# Binding a bacterial cyclic nucleotide-binding domain

The target is a bacterial cyclic nucleotide-binding domain-containing protein, or possibly one domain of it.

Target sequence: MTHPEILLKQVPLFRFLRAEDSRHLAALLQKQTLRKGDSLFREGEEGHSLYMITAGKIKILRQSRDGDEVILAVLSAGDFCGEMALLDGLPRSADAVAAEETHLYGLNRKDFRFFRRICG

Starting minibinder: MPLMTEEDIREARRLFERIAERYPDRLSEEEKEIVATMIELLPEANPDNPSRAVAAFEMLQYGKRLERRLEQ

Predicted structure:
Amino acid sequence: MTHPEILLKQVPLFRFLRAEDSRHLAALLQKQTLRKGDSLFREGEEGHSLYMITAGKIKILRQSRDGDEVILAVLSAGDFCGEMALLDGLPRSADAVAAEETHLYGLNRKDFRFFRRICG
Amino acid sequence: MPLMTEEDIREARRLFERIAERYPDRLSEEEKEIVATMIELLPEANPDNPSRAVAAFEMLQYGKRLERRLEQ
């Protein structure tokens, strides 16, 4: 439903892309579907991808000092997460879990770095 | 309760500015680019937008880890 070029413009890192570059980057996106309760990523994992949500909901959460689950944010269609993974590939700062059936596009760091070499 | 307040965002931007000012010779070229990018992107953060709040939170965690390493 949501056009991938429109999703890319919601990400601050891609705000200034020209339309031609947006089309090229959009061609590198990979579709993914999560079932309710599926983990998209966990805190401490090395980050490899940015994700942009087209439908469904993702909970961003961490465990408190007491071990209780704390929901930091709920992301829905048009939202994104994991932007830092494109820049440095360092460990994730939180868990991301599907709160319902969720459809998203992923952009992995390798494809992003290749895109940057070609376009700029 | 918001994930990032406006004060948290200002603190995060100041953290990266401090890193760039105090430790220029201890940053790799990749780290210099990341720090510059964080300084540029953090003013774009919005505590009321979930995606942007999460992005700012991740940037802050990166900056804290980087500063801790540099202070050792």

All structures and binding outcomes here are computed, and none has been measured.

## Helix 2 and the start of helix 3

What does P50Y+R52Y, in the binder's helix 3, do to the starting design?

Prediction: Affinity falls sharply, and the start remains the running best. P50 only grazes the target's V74 and L75, and R52 sits near the target's like-charged R15. The candidate cannot be placed reliably, so whether the tyrosines crowd this surface is unclear.

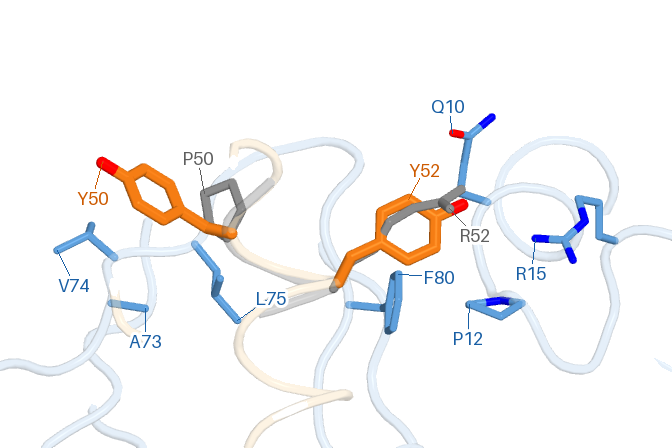
P50Y+R52Y near the target's P12, R15, V74 and L75, with old side chains gray, new ones orange and target residues blue. Dashes in these pictures mark polar contacts in a single prediction; a bond that most other predictions lack is treated as absent in the text.

How does I34A+L41F, in helix 2, compare?

Prediction: It binds worse and is dropped. I34 lies against the target's L87 and D88, and L41 against its P12. Alanine may cover too little or phenylalanine fit badly, but the new binding position is uncertain.

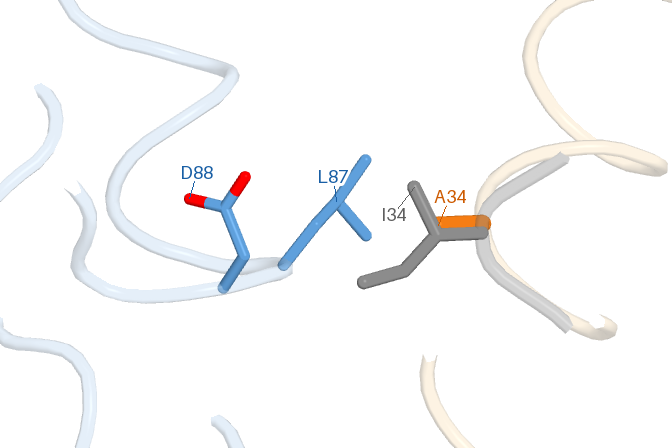
I34A, laid onto the earlier design's pose, beside the target's L87 and D88.

What follows from E44S, in helix 2?

Prediction: Affinity holds about level, and E44 stays. Its salt bridge to the target's R15 gives way to a faint touch, and binder M59 loses contact with target M84. The salt bridge appears dispensable.

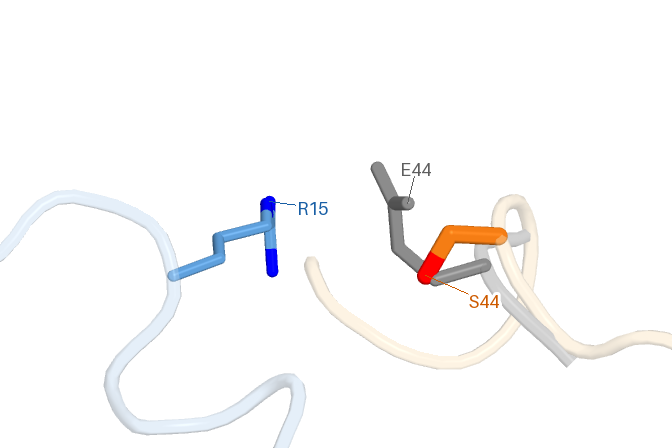
E44S beside the target's R15.

What about L41Y alone, also in helix 2?

Prediction: The swap diminishes binding and is discarded. Leucine rests against the target's P12, while the tyrosine candidate has no dependable placement. Together with the phenylalanine candidate, this suggests that the spot suits an aliphatic side chain better than an aromatic ring.

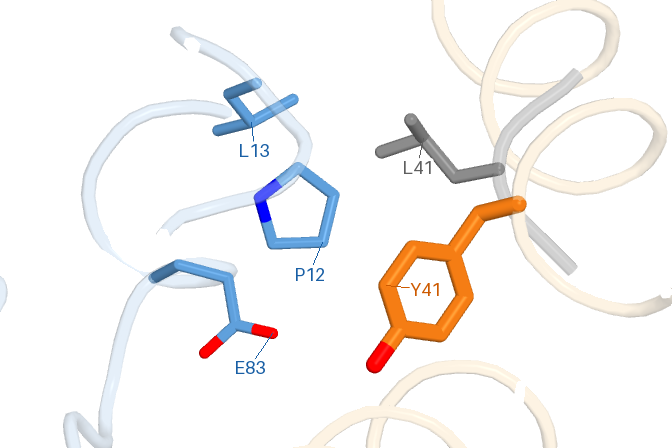
L41Y with the target's P12, L13 and E83.

## Along helix 3

How does N49K+A55K fare, with one lysine just before helix 3 and one within it?

Prediction: A large loss, so neither is kept. N49 brushes the target's D79, and A55 its F80 and E83. Lysines might seem to suit these acidic neighbours, yet no trustworthy arrangement emerges. Their length may be hard to accommodate.

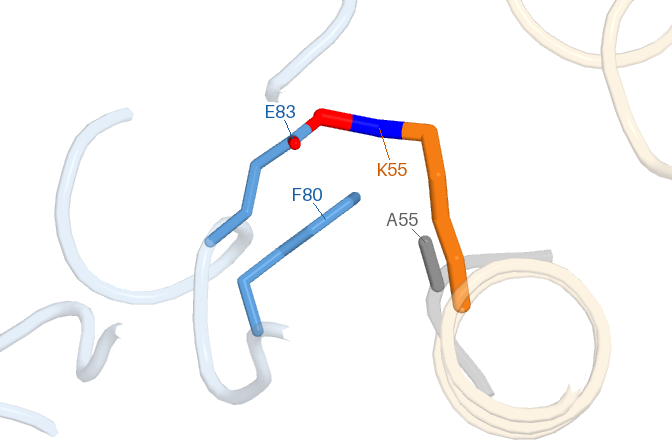
A55K beside the target's F80 and E83.

What does A55S do at that helix 3 position?

Prediction: Affinity rises, making this the running best. Where alanine only skims the target's F80 and E83, serine hydrogen-bonds to E83. The hydroxyl probably helps by giving the carboxylate a partner while adding little bulk.

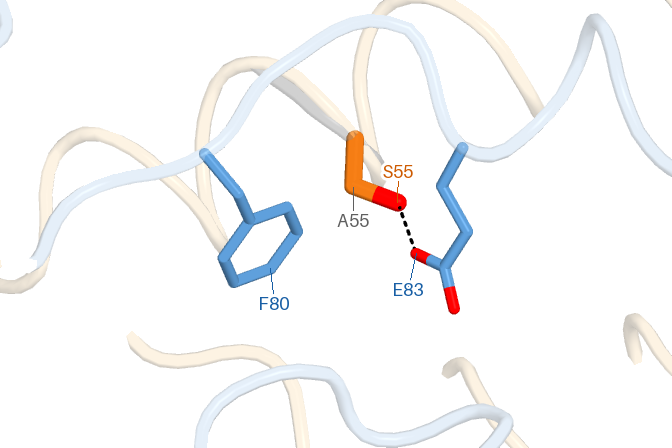
A55S beside the target's F80 and E83.

What happens when R52Q+F57Y is added to helix 3?

Prediction: The pair boosts binding and joins the running best. Q52 settles against the target's P12, which arginine hardly reached, and removes a positive charge from the vicinity of its R15. F57 lay against the target's L72, and Y57 uses its hydroxyl to hydrogen-bond to the target's R62. Either swap could account for the gain.

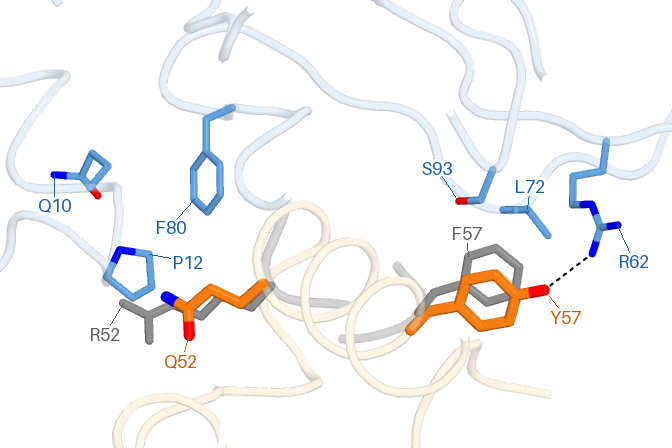
R52Q+F57Y with the target's P12, R62, L72 and F80.

How does the complex respond to Q52W+M59E, in the same helix?

Prediction: It is strongly destabilized, and both swaps are dropped. W52 touches the target's F80 as well as P12. E59 keeps methionine's contact with the target's M84 but puts a negative charge near its E83, and binder E58 now lies near E83 too. Repulsion plausibly outweighs the added contact, though tryptophan may also fit poorly.

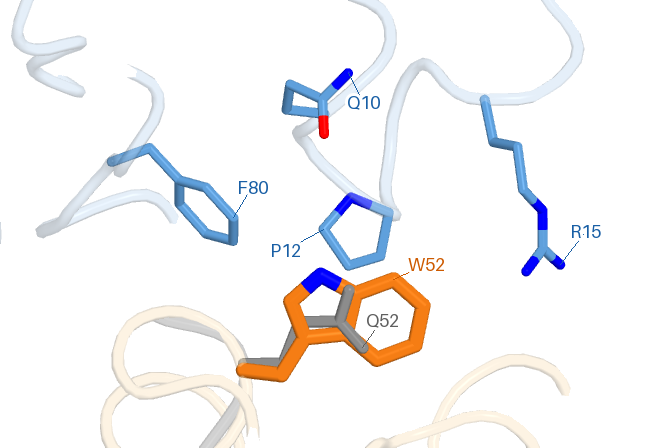
Q52W with the target's Q10, P12, R15 and F80.

## Helices 2 and 3 together

What comes of I34R+E58L, one swap in each helix?

Prediction: Affinity falls, so the running best stands. R34 contacts the target's D88 and L90 but leaves L87, while L58 trades the target's M84 for S93 and A94. The binder shifts, losing E30's salt bridge to target R109, Y57's hydrogen bond to target R62 and Y62's contact with target M84. The new contacts seem a poor exchange.

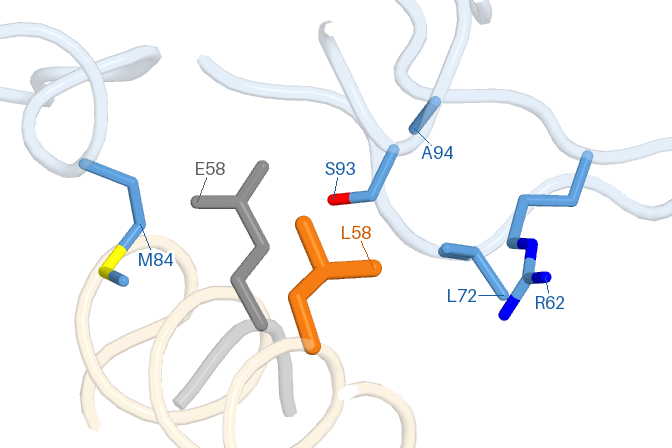
E58L with the target's M84, S93 and A94.

How does E40Y+S51K, again spanning both helices, perform?

Prediction: It binds far worse and is set aside. E40 has no lasting target contact, whereas S51 nestles against the target's F80 and hydrogen-bonds to its backbone. Losing that close fit is the likelier cause, although the swaps are not separated and the candidate's position is unresolved.

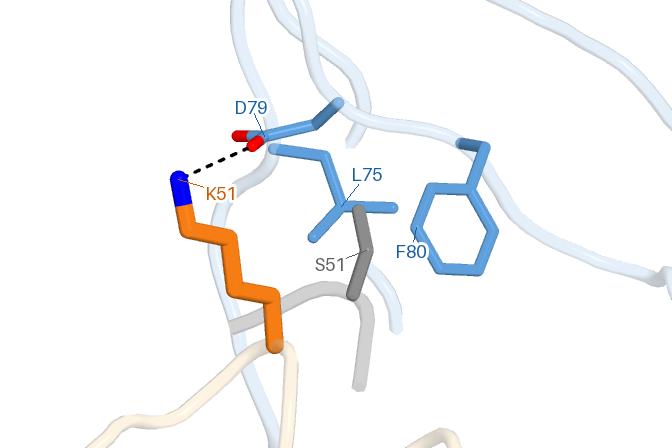
S51K with the target's L75, D79 and F80.

What is the effect of I34W+P50L+S51A, across the same helices?

Prediction: Affinity drops steeply, and none is retained. W34 extends isoleucine's reach to the target's G89 and L90 and hydrogen-bonds to its D88 backbone. L50 meets the target's A73 and L75, and A51 its D79 and F80. However, alanine cannot make serine's bond to the F80 backbone, and binder E30 and Y62 lose their links to target R109 and D88, respectively. Broader contact apparently cannot replace these interactions.

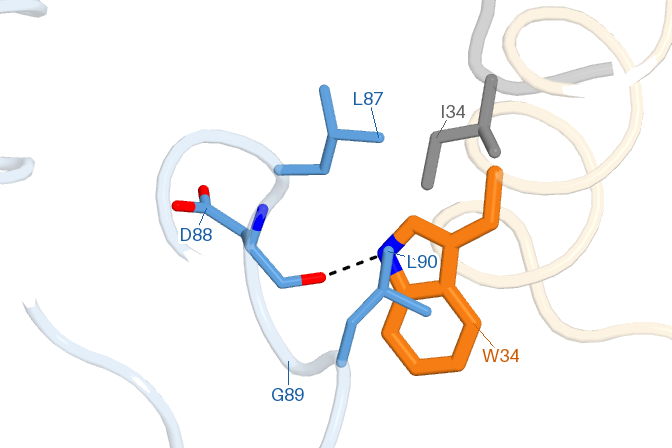
I34W with the target's L87, D88, G89 and L90.

Where does M38A in helix 2 plus Q61V in helix 3, M38A+Q61V, leave binding?

Prediction: A gain, and both enter the running best. Shortening M38 gives up its contact with the target's M84, and position 61 has no consistent target contact before or after. The contacts do not explain this result.

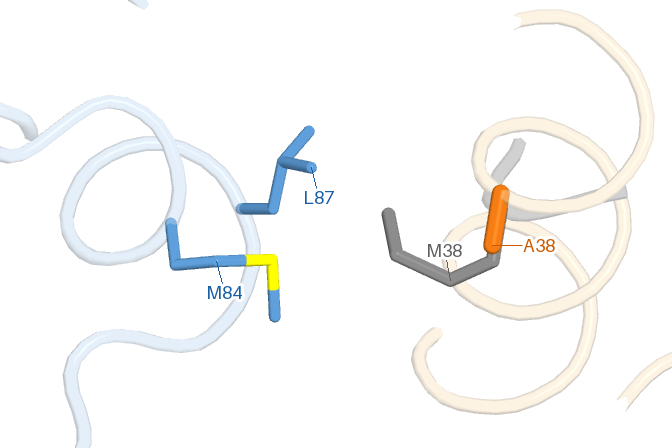
M38A with the target's M84 and L87.

How does P50K+A53S, early in helix 3, turn out?

Prediction: Binding is diminished, and the pair is left behind. K50 replaces proline's light touches with a hydrogen bond to the target's V74 backbone, while position 53 stays out of contact. Binder Y57 and V61 also gain contact with target L72 and S93, respectively. These additions do not explain the loss, but proline and alanine may better support the start of the helix.

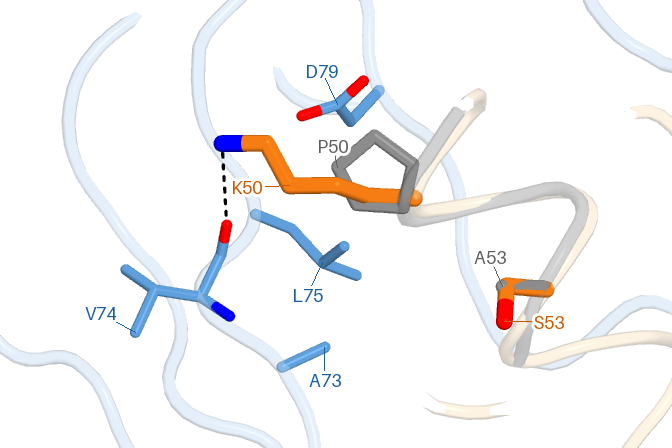
P50K+A53S with the target's A73, V74, L75 and D79.

## The binder's N-terminal region and helix 2

What does M1P+F16L+P43A do, at the N-terminus and in helices 1 and 2?

Prediction: It stabilizes the complex and becomes the running best. None of these positions holds a target contact before or after, but binder T37 now meets target L87, and binder V61 meets target S93. The effect may be indirect, through how the helices sit, and cannot be assigned to one swap.

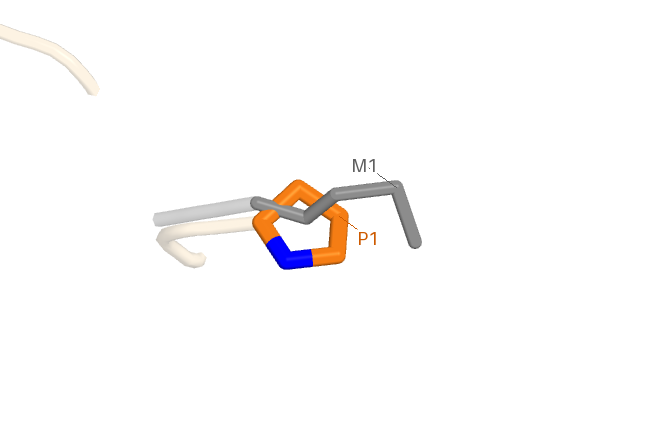
M1P, with no target residue close enough to be drawn.

How does L3I+E44Q, in the N-terminal loop and helix 2, compare?

Prediction: Affinity is essentially unchanged, so neither is adopted. Isoleucine leans on the target's L72 just as leucine does. Q44 hydrogen-bonds to the target's R15, which E44 by now only brushes. As with E44S, the link to R15 seems to matter little.

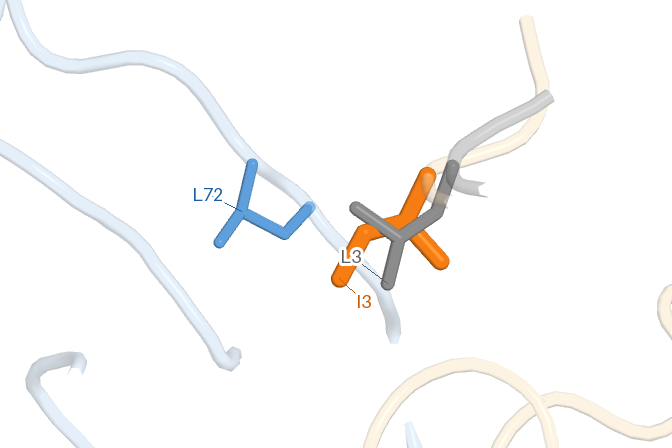
L3I beside the target's L72.

What results from I34L+E44L, both in helix 2?

Prediction: The candidate binds worse and is dropped. L34 adds the target's M84 to isoleucine's L87 and D88 contacts, and L44 lies against the target's R15, but binder Y62 loses target D88. Since other swaps at 44 make little difference, the changed shape at 34 is the likelier cause, though this is not isolated.

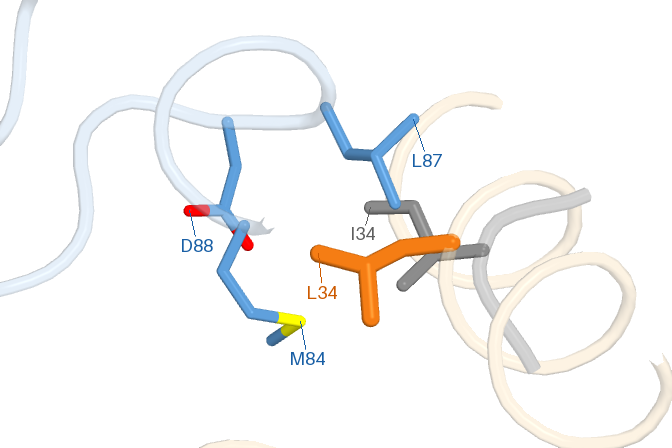
I34L with the target's M84, L87 and D88.

## What this target wants

The best design overall carries M1P+F16L+M38A+P43A+R52Q+A55S+F57Y+Q61V. It is predicted to bind far better than the start, with a confidently modelled interface.

Final sequence: PPLMTEEDIREARRLLERIAERYPDRLSEEEKEIVATAIELLAEANPDNPSQAVSAYEMLVYGKRLERRLEQ

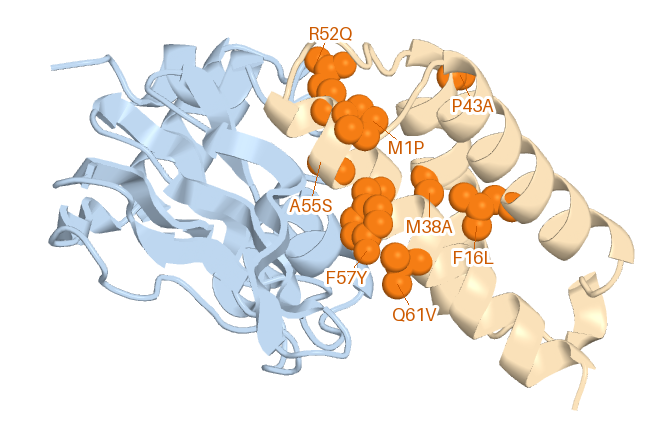
The final complex, with the target pale blue, the binder pale orange and side chains that differ from the start as orange spheres.

The predictions favor small hydroxyl side chains early in the binder's helix 3: S51 for the target's F80 backbone and S55 for its E83. A55S is the only gain traced to a single swap. They also favor the pairing of neutral Q52 against target P12 with Y57, which bonds to target R62 and touches L72.

Nonpolar contact surrounds these bonds. Binder I34 and T37 cover target L87, L41 meets P12 and L13, and L3, P50 and V54 meet L72, L75 and I60, respectively. Binder E58, M59 and Y62 gather around target M84, with Y62 also reaching D88 and L90. Acidic E30 pairs with the target's R109 and R113, and E33 with its R116, though neither is swapped here. Binder position 44 tolerates serine or glutamine, and 38 need not be large.

The predictions argue against an aromatic ring at binder position 41. Less firmly, because the swaps come in groups, they disfavor replacing I34, P50 or S51, putting lysine at 55, and adding negative charge near the target's E83. Extra contacts often accompany a predicted loss, so preserving the existing fit appears to matter more than covering more surface.